# Shaping a minibinder against a Prosthecobacter transposase

The target was a REP-associated tyrosine transposase from Prosthecobacter, or possibly a single domain of it. Its binding site combined a face of beta strands, rich in aromatic side chains, with the adjoining loops and a helical flank.

Target sequence: MIDLPVDSKYPIMPNDDLPNRQRLHHDVPHWVEGGSFFFVTVNCAERGREQLTQPTVSSALLESARFYDDQHKWHITLLLLMPDHLHVILSFPRGAVMADLFRSWKRYTARQLGVVWQDGFFDHRLRNDQEEKAKHHYIRNNPVRQQLCANPEDWPHQMHWTSQGLVIGPW

Starting minibinder, 78 residues: MEELIKEAAELIERISKLVAELGENSAETYFEDAVGAVKEALKEKNEKEKEELLKFYIDELKEFEEKLKKLVEEKRKQ

Predicted complex (target, then binder):
């Protein structure tokens, strides 16, 4: 597990007047308009141990992440749980600090659900619609690639954004 | 296209050594996913789409390499 202190290894993503970016292909809520999308990977401390996909844990994790979305702390377009890590594509409102939000969410879920997270996370900024589509496709197929299900539509440990909001469960 | 594949392979080779030296689960997971993404991109039948995916994943690998170099340097100081 990479031990990444909050304050020194990951850039704070300031909401300043950055150059124009290629627009995303879907409508975003107004409170994240103009912001970047990020692909983020968050790991459990113990690799190979199933923590996140146990049924009651899985549903509670997804619901807690949706709650942060409902509170406008972040905007998720895809979150997928693997047994020992998760992938999420999301954006943030102006002034939000990604590291603080993940730290608070990890602390909350550790306390409420007993998940043992590794410190830190890895992120990559998505520069345009093509990169977002590629990463969405990659994430959705991860359970099939790991032979945990036959079709990406069958994986229950996920949620994705639709015109009706975040939908939890299989595609 | 041949040049992009060579670039990705060279990146993957360099990164594998950094990941092995660091010995952290999260780096290993991220690396395995990144390699898998490159392998999937190579299966893309549309050559223009394949090129775009490879360029994206190469950029991701370069960013990952930079983060790994910093972490390995910090580990060496301990």
């Amino acid at each position: 597990m990479i031990d990444l202190p909050v304050d020194s290894k990951y850039p704070i993503m300031p909401n300043d007047d950055l150059p124009n970016r290629q627009r995303l292909h879907h409508d975003v809520p107004h409170w994240v308009e103009g912001g970047s999308f990020f692909f983020v990977t968050v790991n459990c401390a113990e690799r190979g141990r199933e923590q996140l996909t146990q049924p009651t844990v899985s549903s509670a994790l997804l619901e807690s992440a949706r709650f942060y979305d409902d509170q406008h702390k972040w905007h998720i377009t895809l979150l997928l749980l693997m047994p020992d890590h998760l992938h999420v594509i999301l954006s943030f409102p102006r002034g939000a600090v990604m590291a603080d939000l993940f730290r608070s969410w990890k602390r909350y879920t550790a306390r409420q659900l007993g998940v043992v997270w590794q410190d830190g996370f890895f992120d990559h900024r998505l520069r345009n619609d093509q990169e977002e589509k590629a990463k969405h496709h990659y994430i959705r197929n991860n359970p099939v690639r790991q032979q945990l299900c036959a079709n990406p539509e069958d994986w229950p440990h996920q949620m994705h954004w639709t015109s009706q909001g975040l939908v939890i469960g299989p595609w | 296209m041949e040049e992009l594949i060579k670039e990705a392979a060279e990146l993957i080779e360099r990164i594998s050594k950094l990941v092995a030296e660091l010995g952290e689960n999260s780096a290993e997971t991220y690396f395995e996913d990144a390699v898998g993404a490159v392998k999937e991109a190579l299966k893309e039948k549309n050559e223009k789409e394949k090129e775009e995916l490879l360029k994206f994943y190469i950029d991701e690998l370069k960013e990952f390499e930079e983060k790994l170099k910093k972490l390995v340097e910090e580990k060496r100081k301990q």

The binder met this site with its second and third helices. All structures and binding effects described here were predicted by computation, and none was measured in a laboratory. Each variant was made from the template, meaning the best design so far, and its edits were carried forward only if it outranked that template.

## Helix 2 and the strand face

The variant combining E32A and E52S was predicted to bind worse than the starting design. Binder Glu32 had formed a salt bridge with target Arg47, whereas binder Glu52 had no consistent partner. Alanine cannot make that bridge, but the variant could not be placed reliably on the target, and neither edit could be blamed alone.

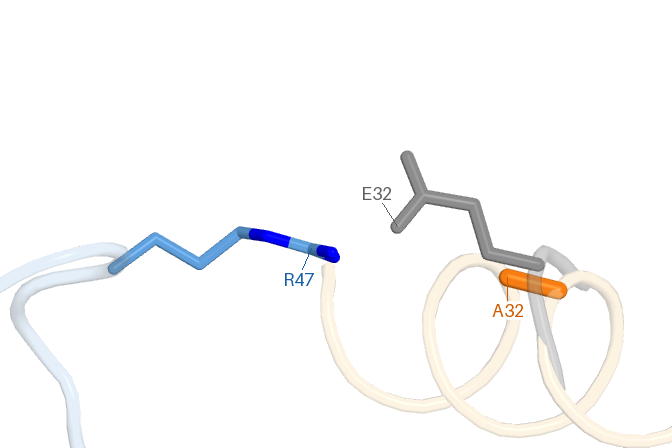
E32A beside target Arg47, with the old side chain in gray, the new one in orange and the target in blue. In every panel, a dashed line is a polar contact in that particular model; the text goes by what most predictions agree on, which may be fewer bonds.

With D33W and E74D, predicted binding was far weaker. Binder Asp33 had hydrogen-bonded to target His87 and rested against target Tyr138, while binder Glu74 made no lasting contact. No dependable arrangement of the complex emerged. Tryptophan may have been too bulky for the space beside those rings, although it was not tested separately.

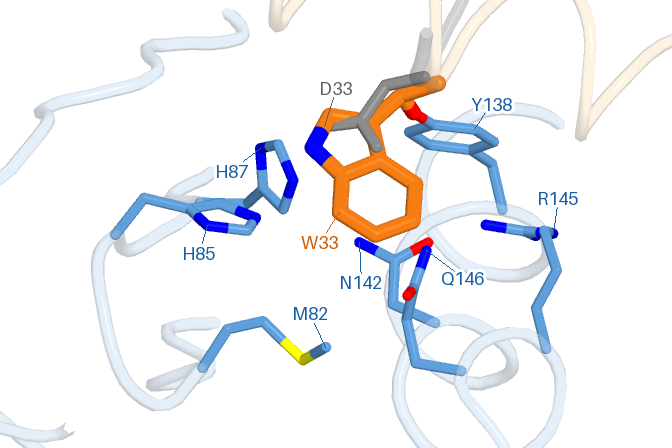
D33W among target residues including His85, His87, Tyr138 and Asn142.

The pair S26N and E52M ranked far better and gave a new template. Like the serine before it, binder Asn26 lay against target Asn43 and Phe122 and bonded through its backbone to target Gln118. It also packed against Gln118 and added a hydrogen bond to the backbone of target Asp119. On helix 3, binder Met52 now touched target Gln130, and elsewhere binder Glu40 gained contact with target Tyr138. Both new side chains added contacts, so either could have contributed.

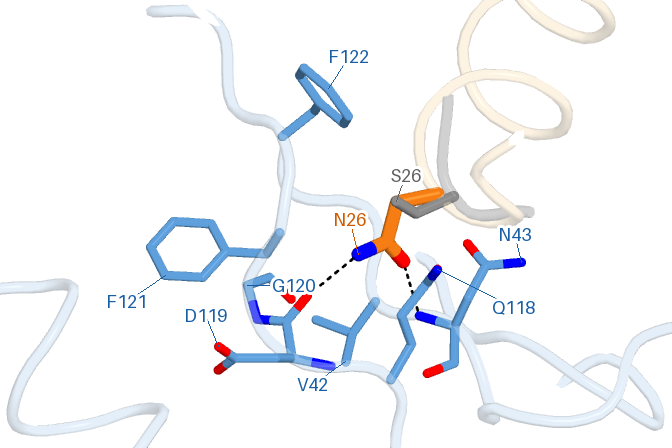
S26N near target Asn43, Gln118, Asp119 and Phe122, with the old binder laid onto the new pose.

D33L, made alone, was predicted to improve binding and was carried forward. Binder Leu33 gave up the aspartate's hydrogen bond to target His87, but it nestled among target Phe39, His87, Tyr138 and Ile139, with a backbone hydrogen bond to Tyr138. The binder shifted, its Ala37 gaining a backbone bond to the same tyrosine and its Phe56 exchanging target His124, Leu126 and Lys135 for Asn128 and Gln130. The largely nonpolar pocket probably suited leucine because burying a charge is costly, and because leucine needs less room than tryptophan.

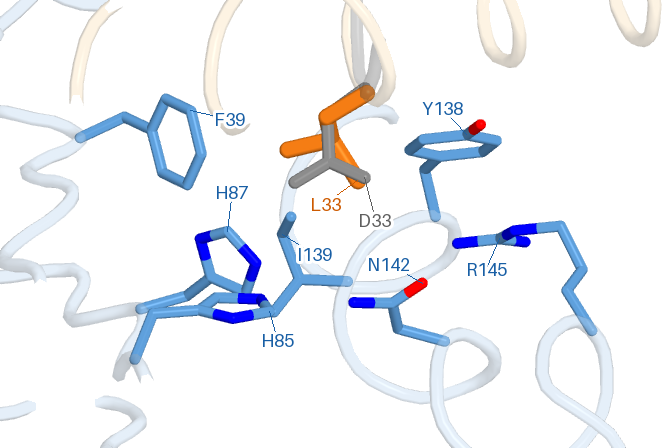
D33L with target Phe39, His87, Tyr138 and Ile139.

## The acidic side chains of helices 2 and 3

A variant carrying E24W and E63D was far inferior by the score. In a binder loop, Glu24 had only grazed target Gln118, whereas Trp24 lay against target Gln118 and Phe122. Binder Asp63 kept the hydrogen bond that glutamate had made to target His124, and binder Phe56 lost touch with target Asn128. These contacts did not explain so large a drop.

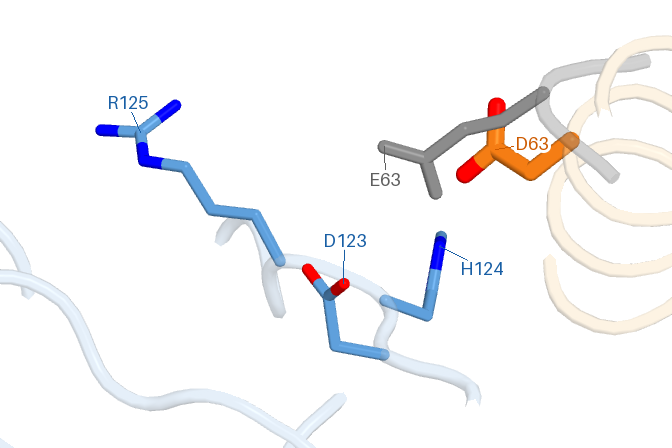
E63D beside target Asp123, His124 and Arg125.

E32N left predicted binding about the same, and the template was retained. The salt bridge from binder Glu32 to target Arg47 disappeared, and asparagine found no regular partner. That bridge therefore seemed dispensable, perhaps because binder Glu28 also paired with the arginine. This cast doubt on E32A as the cause of the earlier decline, although both the template and the replacement differed.

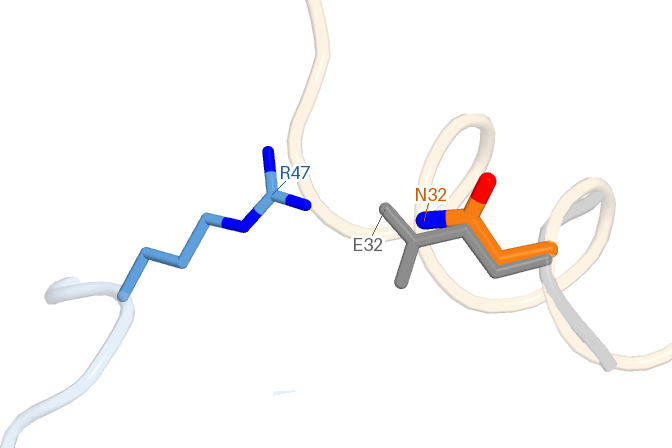
E32N next to target Arg47.

Together, E49K and E60K were predicted to impair binding severely. Binder Glu49 had no stable contact, but binder Glu60 had leaned on target His124 and formed a salt bridge with target Lys135. The variant's position on the target was uncertain. Lysine at binder position 60 would have faced another lysine, making repulsion a plausible cause, though the two charge reversals were not separated.

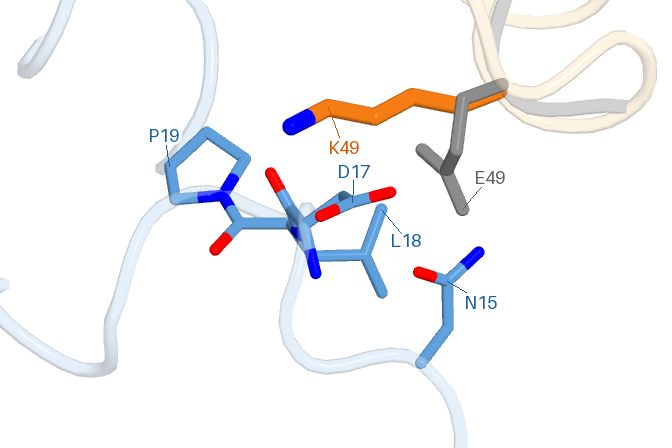
E49K near target Asn15, Asp17, Leu18 and Pro19, with the variant laid onto the earlier design's pose.

The D59E variant ranked about level with the template and was not adopted. Binder Asp59 had both packed against target Arg127 and paired with its charge. The longer glutamate kept only the packing, and binder Phe56 lost its contact with target Asn128. Here too, a salt bridge apparently mattered less than its presence suggested.

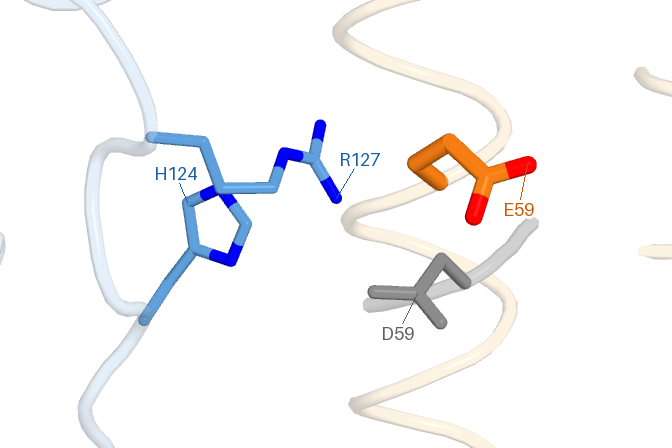
D59E with target His124 and Arg127.

## Helix 3 and the target's helical flank

Predicted binding was much weaker with F56Q and E60Y. Binder Phe56 had covered target Asn128, Gln130 and Glu131, while binder Glu60 had engaged target His124 and Lys135. The edits removed an aromatic surface at one position and a negative charge at the other, and no trustworthy placement was found. Either loss could have mattered, as could the bulk of the new tyrosine.

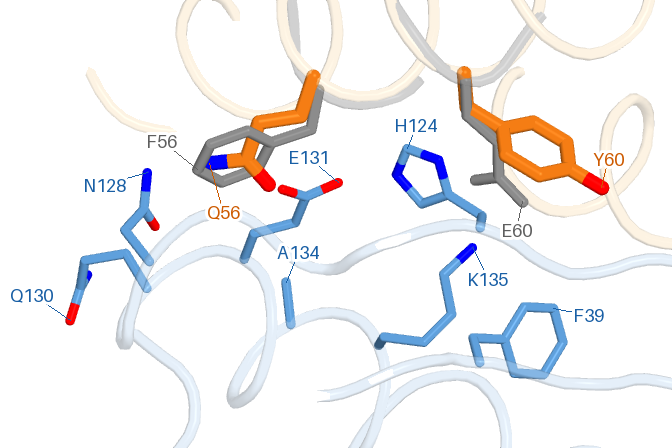
F56Q and E60Y near target His124, Asn128, Gln130, Glu131 and Lys135, with the variant laid onto the earlier design's pose.

The single edit M52R ranked far worse. In this template, binder Met52 only brushed target Gln130, and arginine did the same. The differences appeared on helix 2, where binder Asn25 lost its bond to the backbone of target Ala45 and binder Leu33 lost target Ile139, although binder Asn26 and Thr29 found new contacts. Position 52 evidently mattered to the prediction, but its own light contact did not show why.

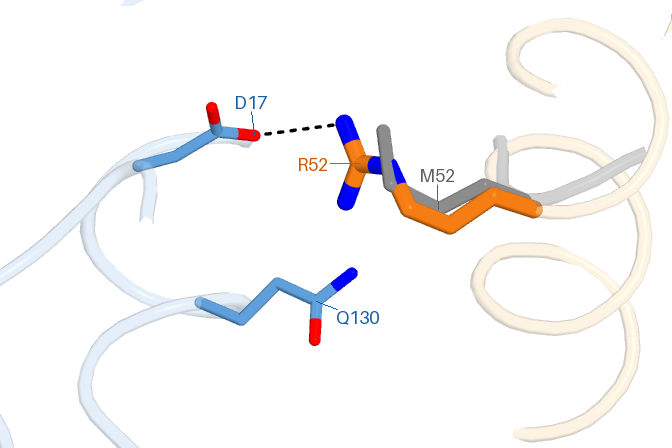
M52R near target Asp17 and Gln130, with the old binder laid onto the new pose.

A27M with M52S was predicted to bind much worse. Binder Ala27 had sat against target Phe122, and binder Met52 at the edge of target Gln130. The new complex was too uncertain to interpret. A long side chain at position 27 might have crowded the target's ring, and losing methionine at position 52 might also have been costly.

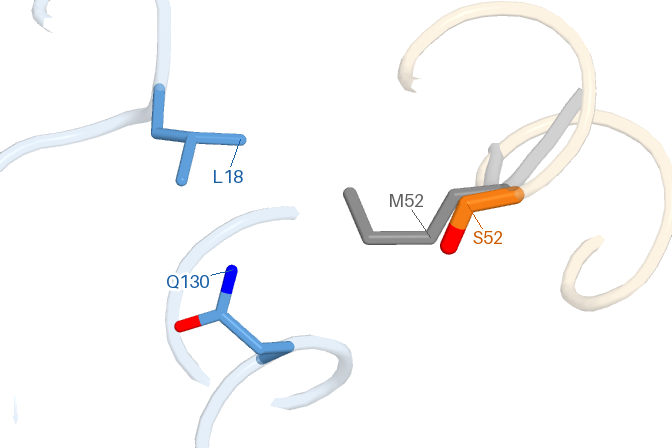
M52S near target Leu18 and Gln130, with the variant laid onto the earlier design's pose.

## Target Phe122 and the surrounding surfaces

The variant with E28D and L68V proved far inferior by the score. Binder Asp28 preserved the salt bridge to target Arg47 and added a hydrogen bond to target Asn43, but binder Val68 no longer reached target Phe122 as leucine had. The binder moved, and its Asn25 lost target Ala45 and Arg47 while its Asn26 rearranged its contacts. Shortening either side chain could have disturbed the fit.

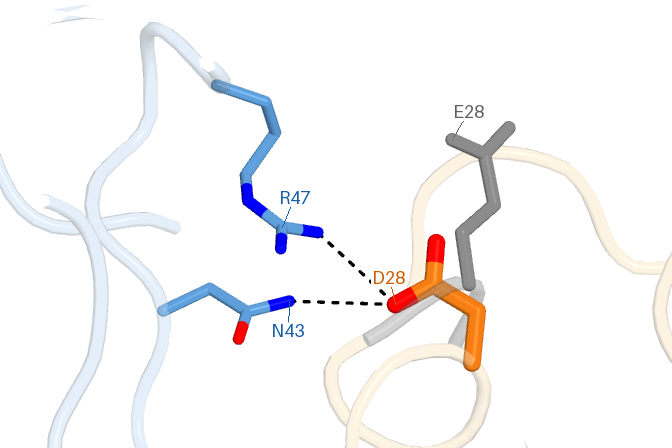
E28D with target Asn43 and Arg47.

A27D and K67M were together predicted to impair binding greatly. Binder Ala27 and Lys67 had both touched target Phe122, and the lysine had also held target Asp123 through a salt bridge and a hydrogen bond to its backbone. The variant had no reliably modelled position. Placing a carboxylate beside an aromatic ring and removing the lysine's charge were both possible explanations.

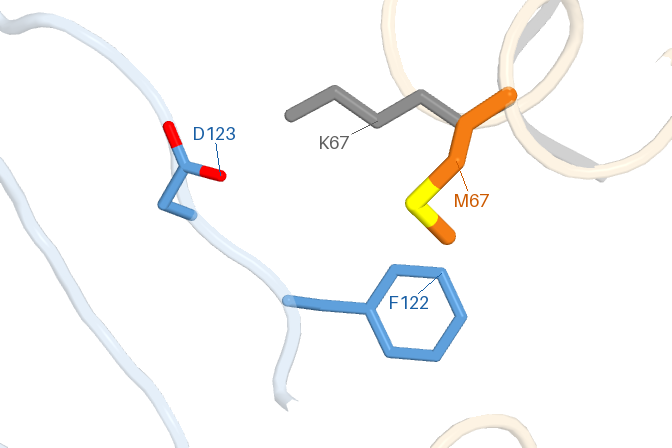
K67M beside target Phe122 and Asp123, with the variant laid onto the earlier design's pose.

Combining F56L with E63D gave a variant that ranked worse. Binder Leu56 kept target Gln130 and Glu131 but lacked the phenylalanine's contact with target Asn128. Binder Asp63 still hydrogen-bonded to target His124 and now packed against it, and binder Asn25 and Asn26 gained contacts too. The smaller surface of leucine may have been responsible, but E63D had appeared in another inferior variant and could not be excluded.

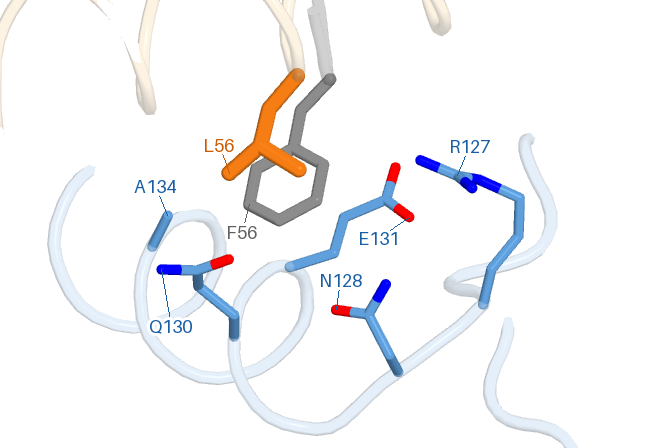
F56L with target Asn128, Gln130, Glu131 and their neighbours.

For N26L, predicted binding was essentially unchanged, so the template kept asparagine. Binder Leu26 retained the backbone hydrogen bond to target Gln118 and the contacts with target Asn43 and Phe122, while trading packing against Gln118 for target Thr41, Val42 and Phe121. Binder Phe56 changed partners, and binder Leu68 slipped off target Phe122. Position 26 seemed to accept either a polar or a nonpolar side chain of this size.

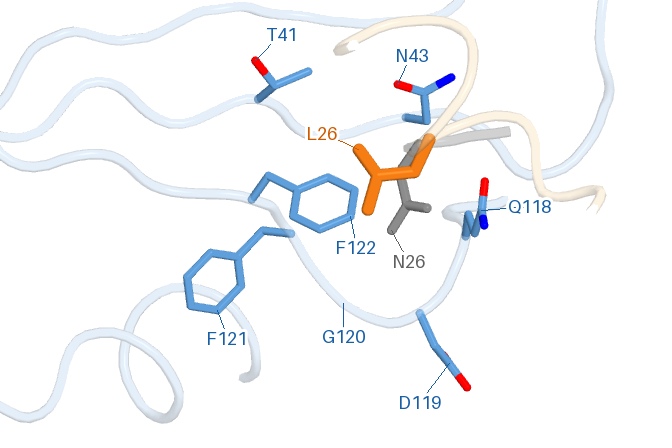
N26L among target Thr41, Asn43, Gln118, Phe121 and Phe122.

The variant bearing N25S and D59S was predicted to bind far worse. Binder Asn25 had bonded to the backbone of target Ala45 and lain against target Arg47, whereas serine bonded only to target Asn43. Binder Ser59 replaced the salt bridge to target Arg127 with a hydrogen bond. Binder Glu28 and Glu32 both lost their bridges to target Arg47, although binder Thr29 gained a hydrogen bond to it. Since D59E had shed its bridge at little cost, disruption around target Arg47 seemed the likelier cause, though this remained an inference.

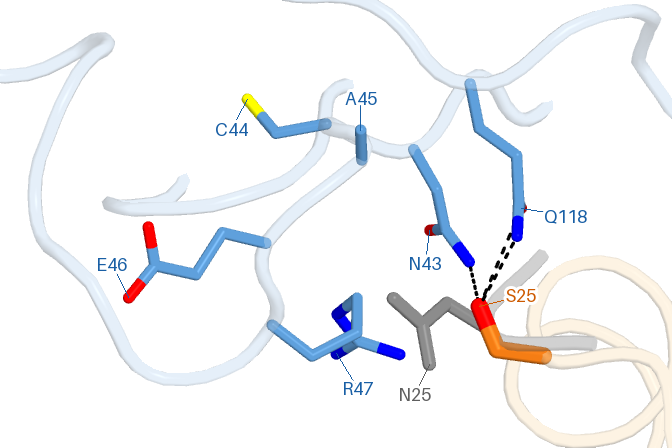
N25S beside target Asn43, Ala45 and Arg47.

## The interface as a whole

The best design carried S26N, D33L and E52M. It ranked far better than the starting design, and its interface was predicted with confidence.

Final sequence: MEELIKEAAELIERISKLVAELGENNAETYFELAVGAVKEALKEKNEKEKEMLLKFYIDELKEFEEKLKKLVEEKRKQ

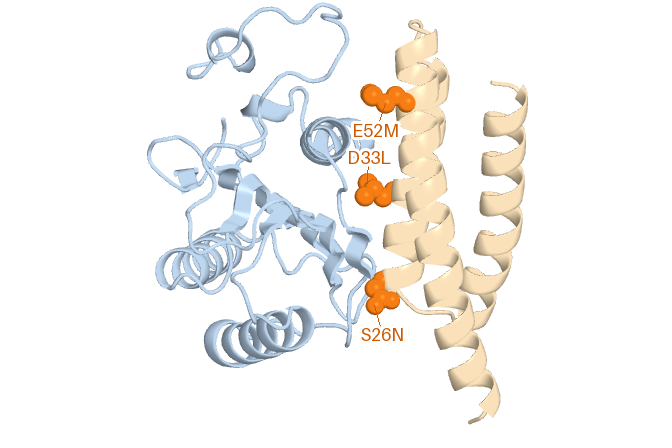
The whole final complex, with the target pale blue, the binder pale orange and the side chains changed by S26N, D33L and E52M as orange spheres.

The predictions favored a binder with a medium-sized hydrophobic side chain at position 33, where leucine met target Phe39, His87, Tyr138 and Ile139. This was the only gain traced to a single edit. They also favored asparagine or leucine at binder position 26 together with methionine at 52. Binder Ala27, Tyr30, Phe64, Lys67, Leu68 and Leu71 surrounded target Phe122, and binder Phe56 supplied a broad ring against the helical flank, although none of these was tested alone.

Among the polar contacts, the favored design kept binder Asn25 and Glu28 at the target's Arg47 loop, an acid at binder position 60 facing target Lys135, and a base at binder position 67 facing target Asp123. The salt bridges from binder positions 32 and 59 each appeared expendable. The clearest choice to avoid was arginine at binder position 52. With less certainty, because the edits came in pairs, the predictions also disfavored binders with tryptophan at 24 or 33, a larger or charged residue at 27, no acid at 60, no base at 67, or smaller side chains at 25, 28, 56, 63 and 68.